# Designing a minibinder against the IstB-like ATP binding protein

The target is the IstB-like ATP binding protein from Pseudomonadota.

Target sequence: MTMTLPEIERALGQLRLSGVRDTLETRVLQAQGSQQPFLETFALILQDELDRRQSRLIERRYKLSGLEDKLTLAEFDWGFNPKVPRQTCFQLHTLKFIAAGDNALIIGKPGTGKSHVAKAVAYQAVLQGHKVQYLETDDFFRGC

Starting binder: MKKLIKKLKKYFKNYKIIFPDEDDDVLVVIVFKSNKKRAKRIVKKLKKDLPPGYKIILIIISDDNKDFED

A model of the two together, with the target as the first chain:
């Protein structure tokens, strides 16, 4: 006796596999229509759950980061300040510095593009699932 | 700015200047290992020597979360 679809969905809820539950019917129909091998279908189903968990982690990291916007380095206007060293900014955006340290400190004047670059680096770290806290001087001293 | 750079050399041996500007604008990026309390204390000390109009941005990346305080 095999489980019915409602019984499977109930079990997925008990196992906290909502990523599987949300895509299961679509994955089954796709596999039937294409005569897909079972292991391939099962791998896709597992990846759906892994993707959901990664998305939830990123959402939690973003909510806790203090970022108010989702700036990327692709949106940066390099013509705004021609003195901005593009290669160095992209190297920061690779996040390789995280392996070397826990914190980044950025100092400069308003209007230099520092906030955009800093926010883009912080947001990229959030997208990679890191626990990030973004603080500017004024926010740093609130609650004193 | 010379005072800030001297203090940075005193606290840190590794730092990069991303926007080196001989006239006015400097963006300094420092990567360092520290707990959250020490990082904030260092920023408070650096702020005292901060030239007028300059701001400090701190990005804390906490990866000791075996370590997430329960």

Every structure and outcome here is a computed prediction, not a measurement.

## 1. Positions 32 and 56

Engineered into the starting design, our first incumbent, phenylalanine 32 to leucine and isoleucine 56 to leucine preserve predicted binding. Binder Leu32 still rests against target Asn103 but loses the position's backbone hydrogen bonds, while Leu56 keeps those to target Thr137. Both strand positions stay hydrophobic, which may explain the tolerance. Only improvements carry forward, so neither change is kept.

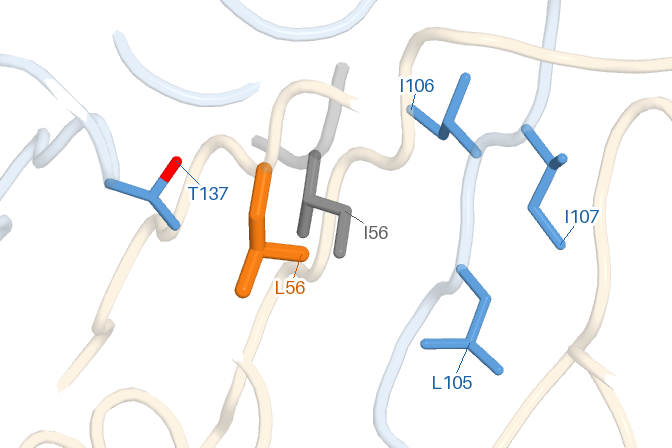
Isoleucine 56 (gray) to leucine (orange), with target Leu105, Ile107 and Thr137 in blue. In every panel, a dashed line is a polar contact in that particular model; the text counts only contacts that most of the models share.

## 2. Positions 33 and 47

With lysine 33 to methionine and lysine 47 to arginine, the binder is predicted to grip about the same. Its helical Arg47 settles against target Thr137 and Phe141, where lysine only grazes Thr137, and its Met33 remains peripheral. The extra packing brings no net gain.

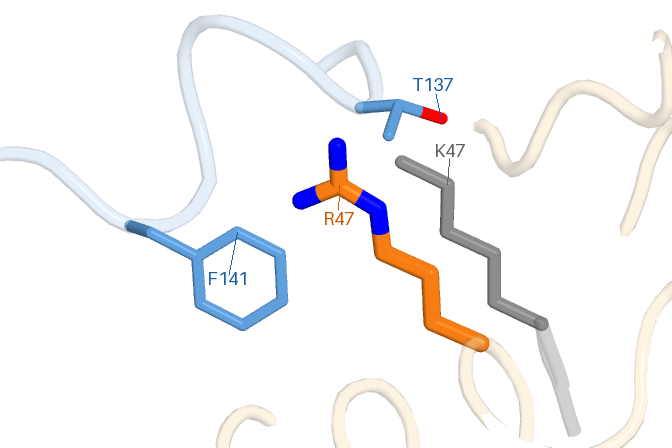
Lysine 47 to arginine, with target Thr137 and Phe141.

## 3. Positions 19, 30 and 62

Relative to the incumbent, phenylalanine 19 to tyrosine, isoleucine 30 to tyrosine and serine 62 to tryptophan make the modelled interaction neither stronger nor weaker. Binder Tyr30 loses backbone pairing and packing with target Leu105. Its neighbors Val29 and Val31 gain backbone bonds, however, and Trp62 leans on target Lys131, so the effects may cancel.

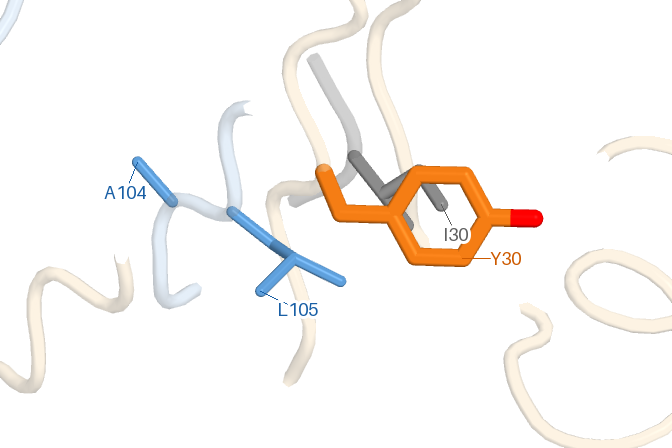
Isoleucine 30 to tyrosine, with target Ala104 and Leu105.

## 4. Positions 33 and 57

As for lysine 33 to histidine and isoleucine 57 to phenylalanine, predicted binding is unaffected. Binder His33 gains a backbone hydrogen bond to target Asp102. On the binder's second strand, Phe57 lies much as isoleucine does, against target Ser115, Ala118 and Tyr134, suggesting that this partly polar site has room for a ring without rewarding it.

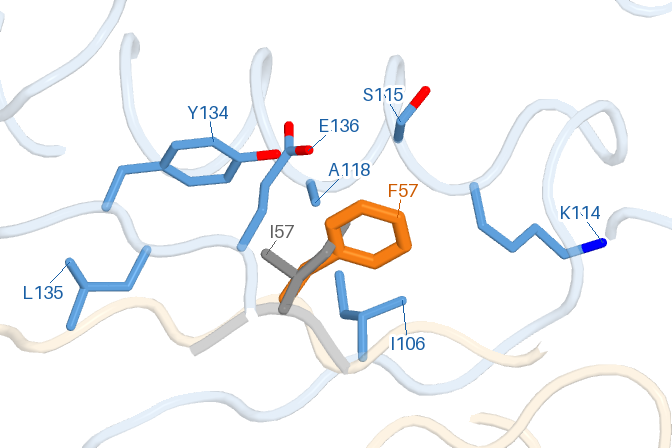
Isoleucine 57 to phenylalanine, with target Ser115, Ala118 and Tyr134.

## 5. Positions 30, 44 and 53

Built into the incumbent, isoleucine 30 to methionine, lysine 44 to arginine and glycine 53 to aspartate maintain computed binding. The binder repositions: its Met30 pairs with target Ala104 instead of Leu105, its Arg44 reaches target Phe141, and its Asp53 makes no lasting contact. The two arrangements appear comparably favorable.

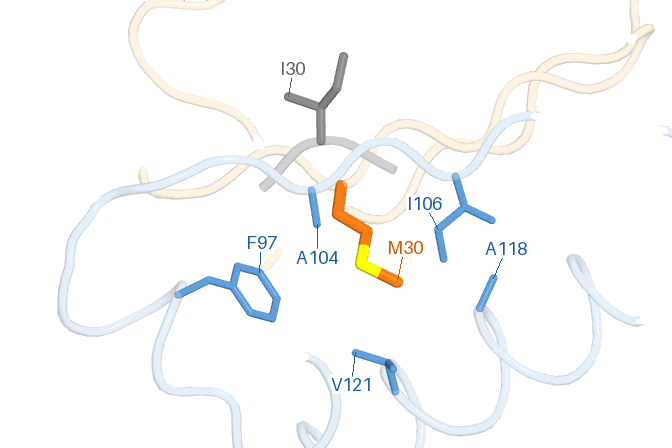
Isoleucine 30 to methionine, old binder overlaid on the new pose, with target Ala104 and Val121.

## 6. Positions 26, 29 and 33

With valine 26 to threonine, valine 29 to isoleucine and lysine 33 to arginine, the binder is predicted to grip better. Two loop positions that only skimmed the surface now engage it. Binder Thr26 makes a backbone bond with target Lys109 and touches Thr112, while binder Arg33 forms a salt bridge with target Asp102 and bonds to the Ala100 backbone. Arginine's branched head is well suited to serving two partners. Binder Ile29 makes only light contact, so the loops are the likelier cause, though no change is isolated. All three enter the incumbent.

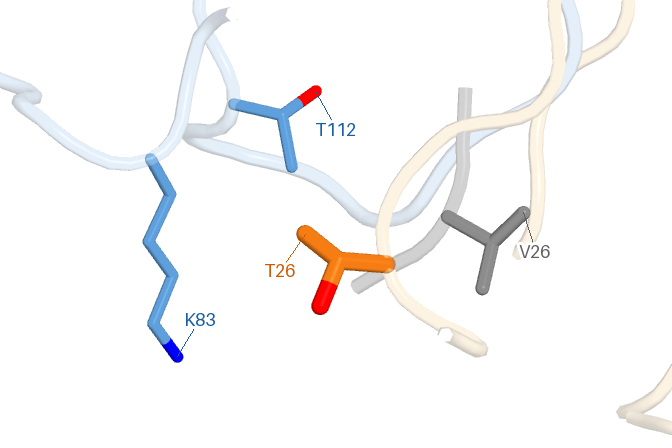
Valine 26 to threonine, with target Lys83 and Thr112.

## 7. Positions 12, 16 and 61

Compared with this incumbent, phenylalanine 12 to tyrosine, lysine 16 to tyrosine and isoleucine 61 to lysine weaken the predicted interaction. Binder Tyr12 leaves target Leu105, and Tyr16 hardly engages. Binder Lys61 keeps target Ile98 but loses Val132. Reduced hydrophobic packing and a charge beside a nonpolar residue are both plausible costs.

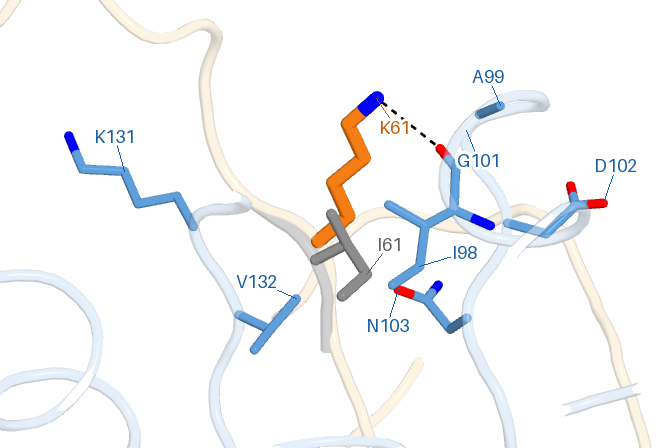
Isoleucine 61 to lysine, with target Ile98, Asn103 and Val132.

## 8. Positions 33 and 47

On changing arginine 33 to glutamate and lysine 47 to glutamate, predicted binding suffers. Binder Glu33 gives up the salt bridge with target Asp102 and the bond to Ala100, and may be repelled by the aspartate. Binder Glu47 also loses target Phe141, so the blame may be shared.

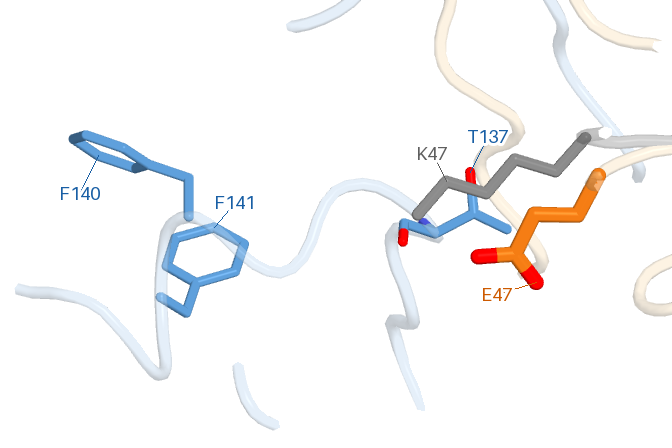
Lysine 47 to glutamate, with target Thr137, Phe140 and Phe141.

## 9. Positions 25, 54 and 63

Engineered into the incumbent, aspartate 25 to glutamate, tyrosine 54 to glutamate and aspartate 63 to glutamate loosen modelled binding. The binder loses the ring lying across target Gly108 and Lys109, which its Glu25 merely brushes. Its Glu63 drops the hydrogen bond to target His130, suggesting that length matters even when charge is conserved.

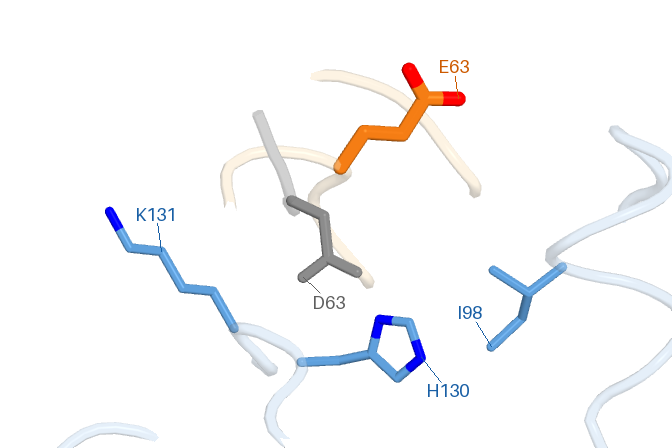
Aspartate 63 to glutamate, with target His130 and Lys131.

## 10. Positions 4, 31 and 59

With leucine 4 to arginine, valine 31 to alanine and isoleucine 59 to leucine, the expected grip is worse. Binder Ala31 no longer reaches target Phe97, and binder Leu59 loses target Val121 and the backbone pairing with Ala104. Both changes remove beta-branched side chains, which generally favor strands. Binder position 4 stays off the interface, so contacts cannot reveal its role.

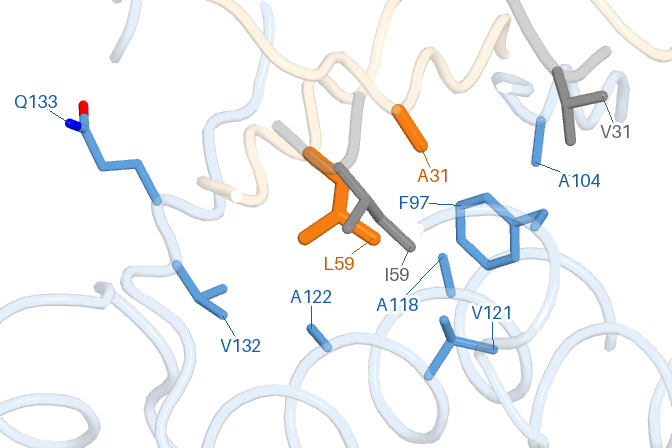
Isoleucine 59 to leucine and valine 31 to alanine, with target Phe97, Ala104 and Val121.

## 11. Positions 55 and 60

Relative to the incumbent, lysine 55 to alanine and isoleucine 60 to alanine make the computed interaction weaker. The binder shifts, and its Ala55 loses both the backbone bond to target Gly108 and the packing against Lys114. Binder Ala60 still pairs with target Gln133. Trimming these side chains may leave the second strand less firmly seated.

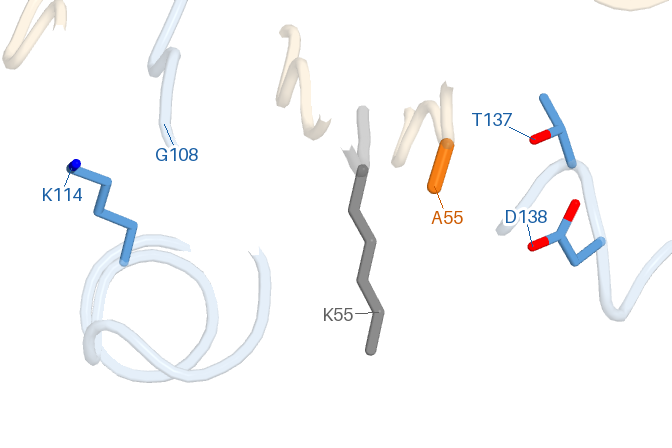
Lysine 55 to alanine, with target Gly108, Lys114 and Thr137.

## 12. Positions 12, 29 and 43

In the case of phenylalanine 12 to methionine, isoleucine 29 to leucine and valine 43 to leucine, predicted binding suffers. Binder Leu29 gains packing against target Ile106 and Leu43 stays marginal, but Met12 only grazes target Leu105. That echoes trial 7 and hints that the binder's Phe12 is useful, without proving it.

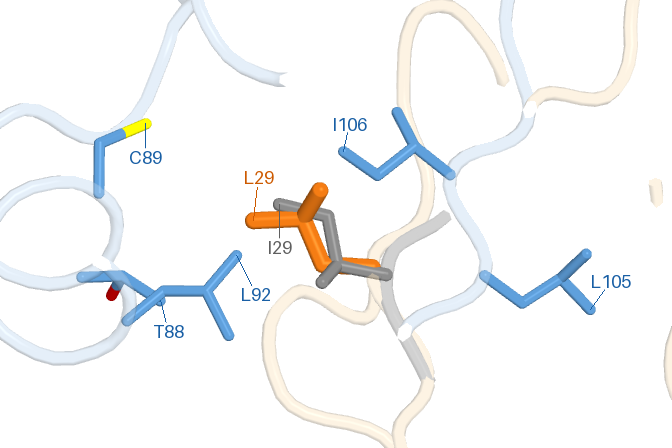
Isoleucine 29 to leucine, with target Leu92, Leu105 and Ile106.

## 13. Positions 27, 59 and 66

Introduced together, leucine 27 to lysine, isoleucine 59 to methionine and lysine 66 to leucine loosen predicted binding. Binder Lys27 trades packing against target Lys114 for a backbone bond with Gly108, and binder Leu66 gains contacts. Like leucine before it, Met59 loses target Ala104 and Val121, suggesting that this site needs shape as well as hydrophobicity.

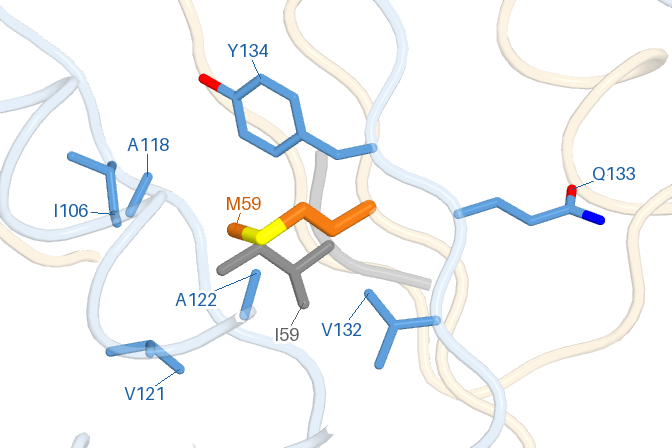
Isoleucine 59 to methionine, with target Ala118, Val121 and Ala122.

## 14. Positions 27, 29 and 53

With leucine 27 to glutamine, isoleucine 29 to phenylalanine and glycine 53 to phenylalanine, the modelled grip is worse. Binder Gln27 moves from target Lys114 to Pro110, and neither new ring finds firm contact. The pose shifts, separating binder Leu58 from target Leu135, so the cost may lie partly away from the changes.

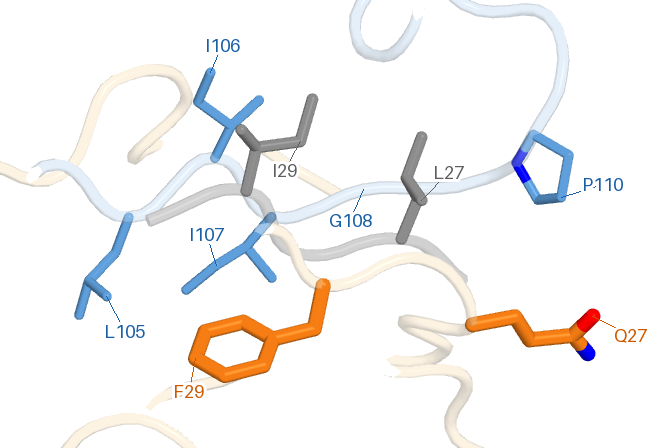
Isoleucine 29 to phenylalanine and leucine 27 to glutamine, old binder overlaid on the new pose, with target Ile106 and Pro110.

## 15. Positions 32 and 59

Against the incumbent, phenylalanine 32 to tyrosine and isoleucine 59 to lysine make the predicted interaction far weaker. The binder cannot be placed reliably, so new contacts are unknown. Its Ile59 normally nestles among target Ala104, Ala118, Val121 and Ala122, where burying a charge is probably costly, though Tyr32 may contribute.

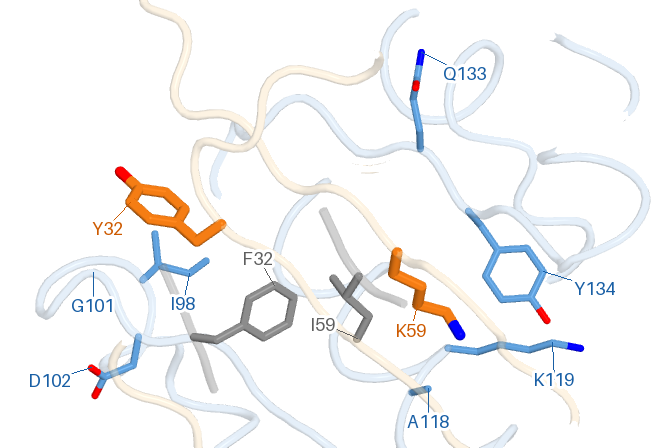
Isoleucine 59 to lysine and phenylalanine 32 to tyrosine, with target Asp102, Ala118 and Tyr134.

## 16. Positions 12, 59 and 61

As for phenylalanine 12 to histidine, isoleucine 59 to methionine and isoleucine 61 to glutamate, predicted binding suffers badly. No trustworthy arrangement emerges. Binder Met59 accompanies a smaller loss in trial 13, so the added damage plausibly comes from making polar the residues that cover target Leu105, Ile98 and Val132.

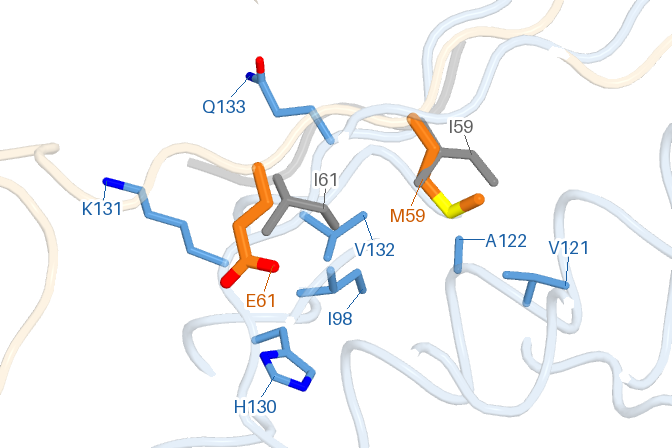
Isoleucine 59 to methionine and isoleucine 61 to glutamate, with target Ile98, Val121 and Val132.

## 17. Positions 19, 40 and 56

Built into the incumbent, phenylalanine 19 to asparagine, lysine 40 to arginine and isoleucine 56 to lysine greatly loosen computed binding. Binder Asn19 keeps target Pro85 and Arg40 reaches target Phe140, but Lys56 abandons target Leu105, Ile107 and Thr137 for a salt bridge with Glu136. The binder moves, and its Leu58 unpairs from target Leu135. The new bridge apparently cannot repay the disrupted strand.

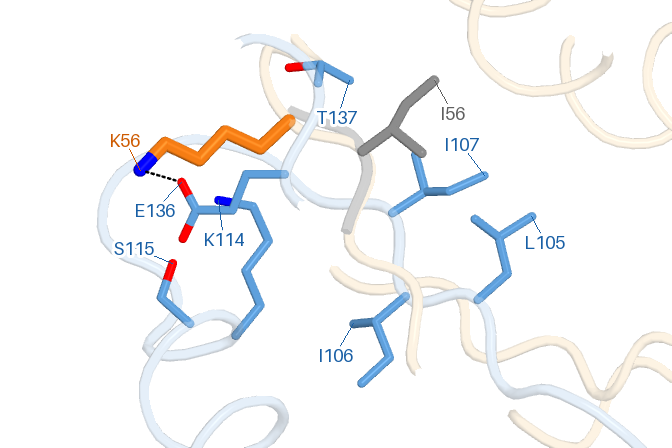
Isoleucine 56 to lysine, with target Leu105, Ile107, Glu136 and Thr137.

## 18. Positions 31 and 55

With valine 31 to lysine and lysine 55 to glutamate, the binder is predicted to grip better. Its Glu55 keeps the backbone bond to target Gly108, adds packing against Pro110 and turns a like-charge contact with Lys114 into a salt bridge. Binder Lys31 retains target Phe97 and also reaches Leu92 and Asp102, a mixed patch that plausibly suits a long hydrocarbon stem with a positive tip. Either change could drive the gain, and both are kept.

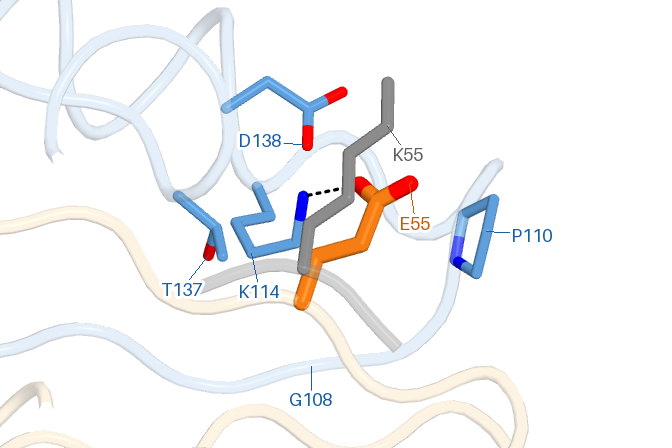
Lysine 55 to glutamate, with target Gly108, Pro110 and Lys114.

## 19. Positions 40, 57 and 70

Relative to the updated incumbent, lysine 40 to leucine, isoleucine 57 to glutamine and aspartate 70 to proline make the predicted interaction stronger. Binder Gln57 retains isoleucine's contacts and adds a hydrogen bond to target Tyr134, which the phenylalanine side chain of trial 4 cannot offer. Binder Asp64 also gains a salt bridge with target Lys131. These gains may outweigh Leu40's lighter touch on target Leu135 and Phe140 and Pro70's loss of a salt bridge with target Arg16. All three changes are kept, their separate effects unknown.

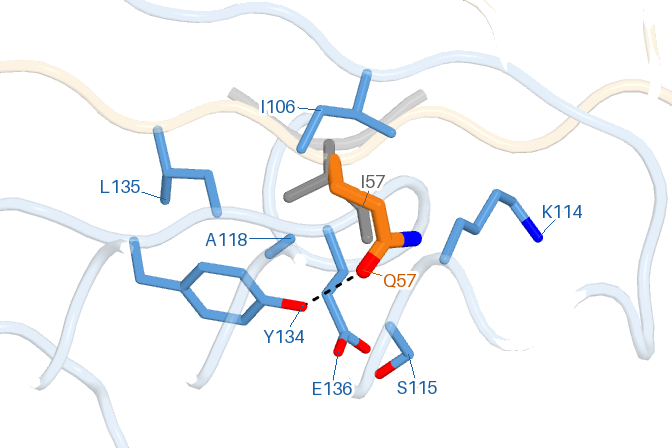
Isoleucine 57 to glutamine, with target Ile106, Ser115 and Tyr134.

## What this target wants from a binder

The best design combines trials 6, 18 and 19. It is predicted to bind far better than the start, with a confidently modelled interface.

Final binder: MKKLIKKLKKYFKNYKIIFPDEDDDTLVIIKFRSNKKRALRIVKKLKKDLPPGYEIQLIIISDDNKDFEP

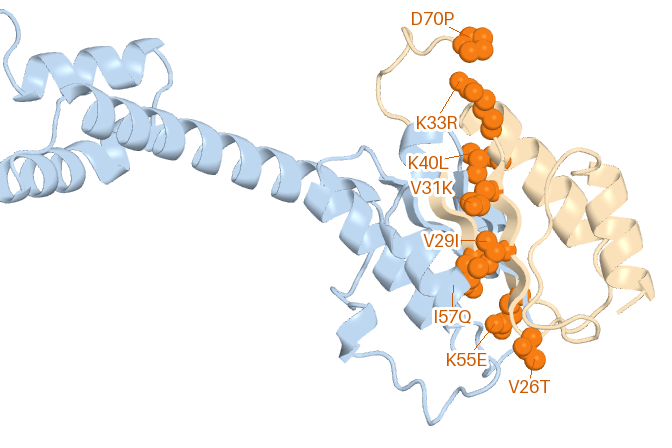
The final complex, target pale blue and binder pale orange, with side chains that differ from the start as orange spheres.

The predictions favor two binder strands paired backbone to backbone with the target. Binder positions 28, 30 and 32 follow target Ile107, Leu105 and Asn103, while binder positions 55 to 62 run between the target's Asn103 to Gly108 and Lys131 to Thr137 segments.

Since the changes come in groups, side-chain preferences are inferences. On the binder, the predictions favor hydrophobic residues at 12, 27, 56, 58 and 61, and especially isoleucine at 59. Around them, they favor matched polar partners: Glu55 for target Lys114, Gln57 for target Tyr134, Lys31 and Arg33 near target Asp102, Thr26 by target Thr112, and Asp63 for target His130.

They disfavor charges at binder positions 56, 59 and 61, glutamate at 33 or 54, and cutting strand residues down to alanine. Above all, they argue against gaining a new contact at the expense of the second strand's pairing.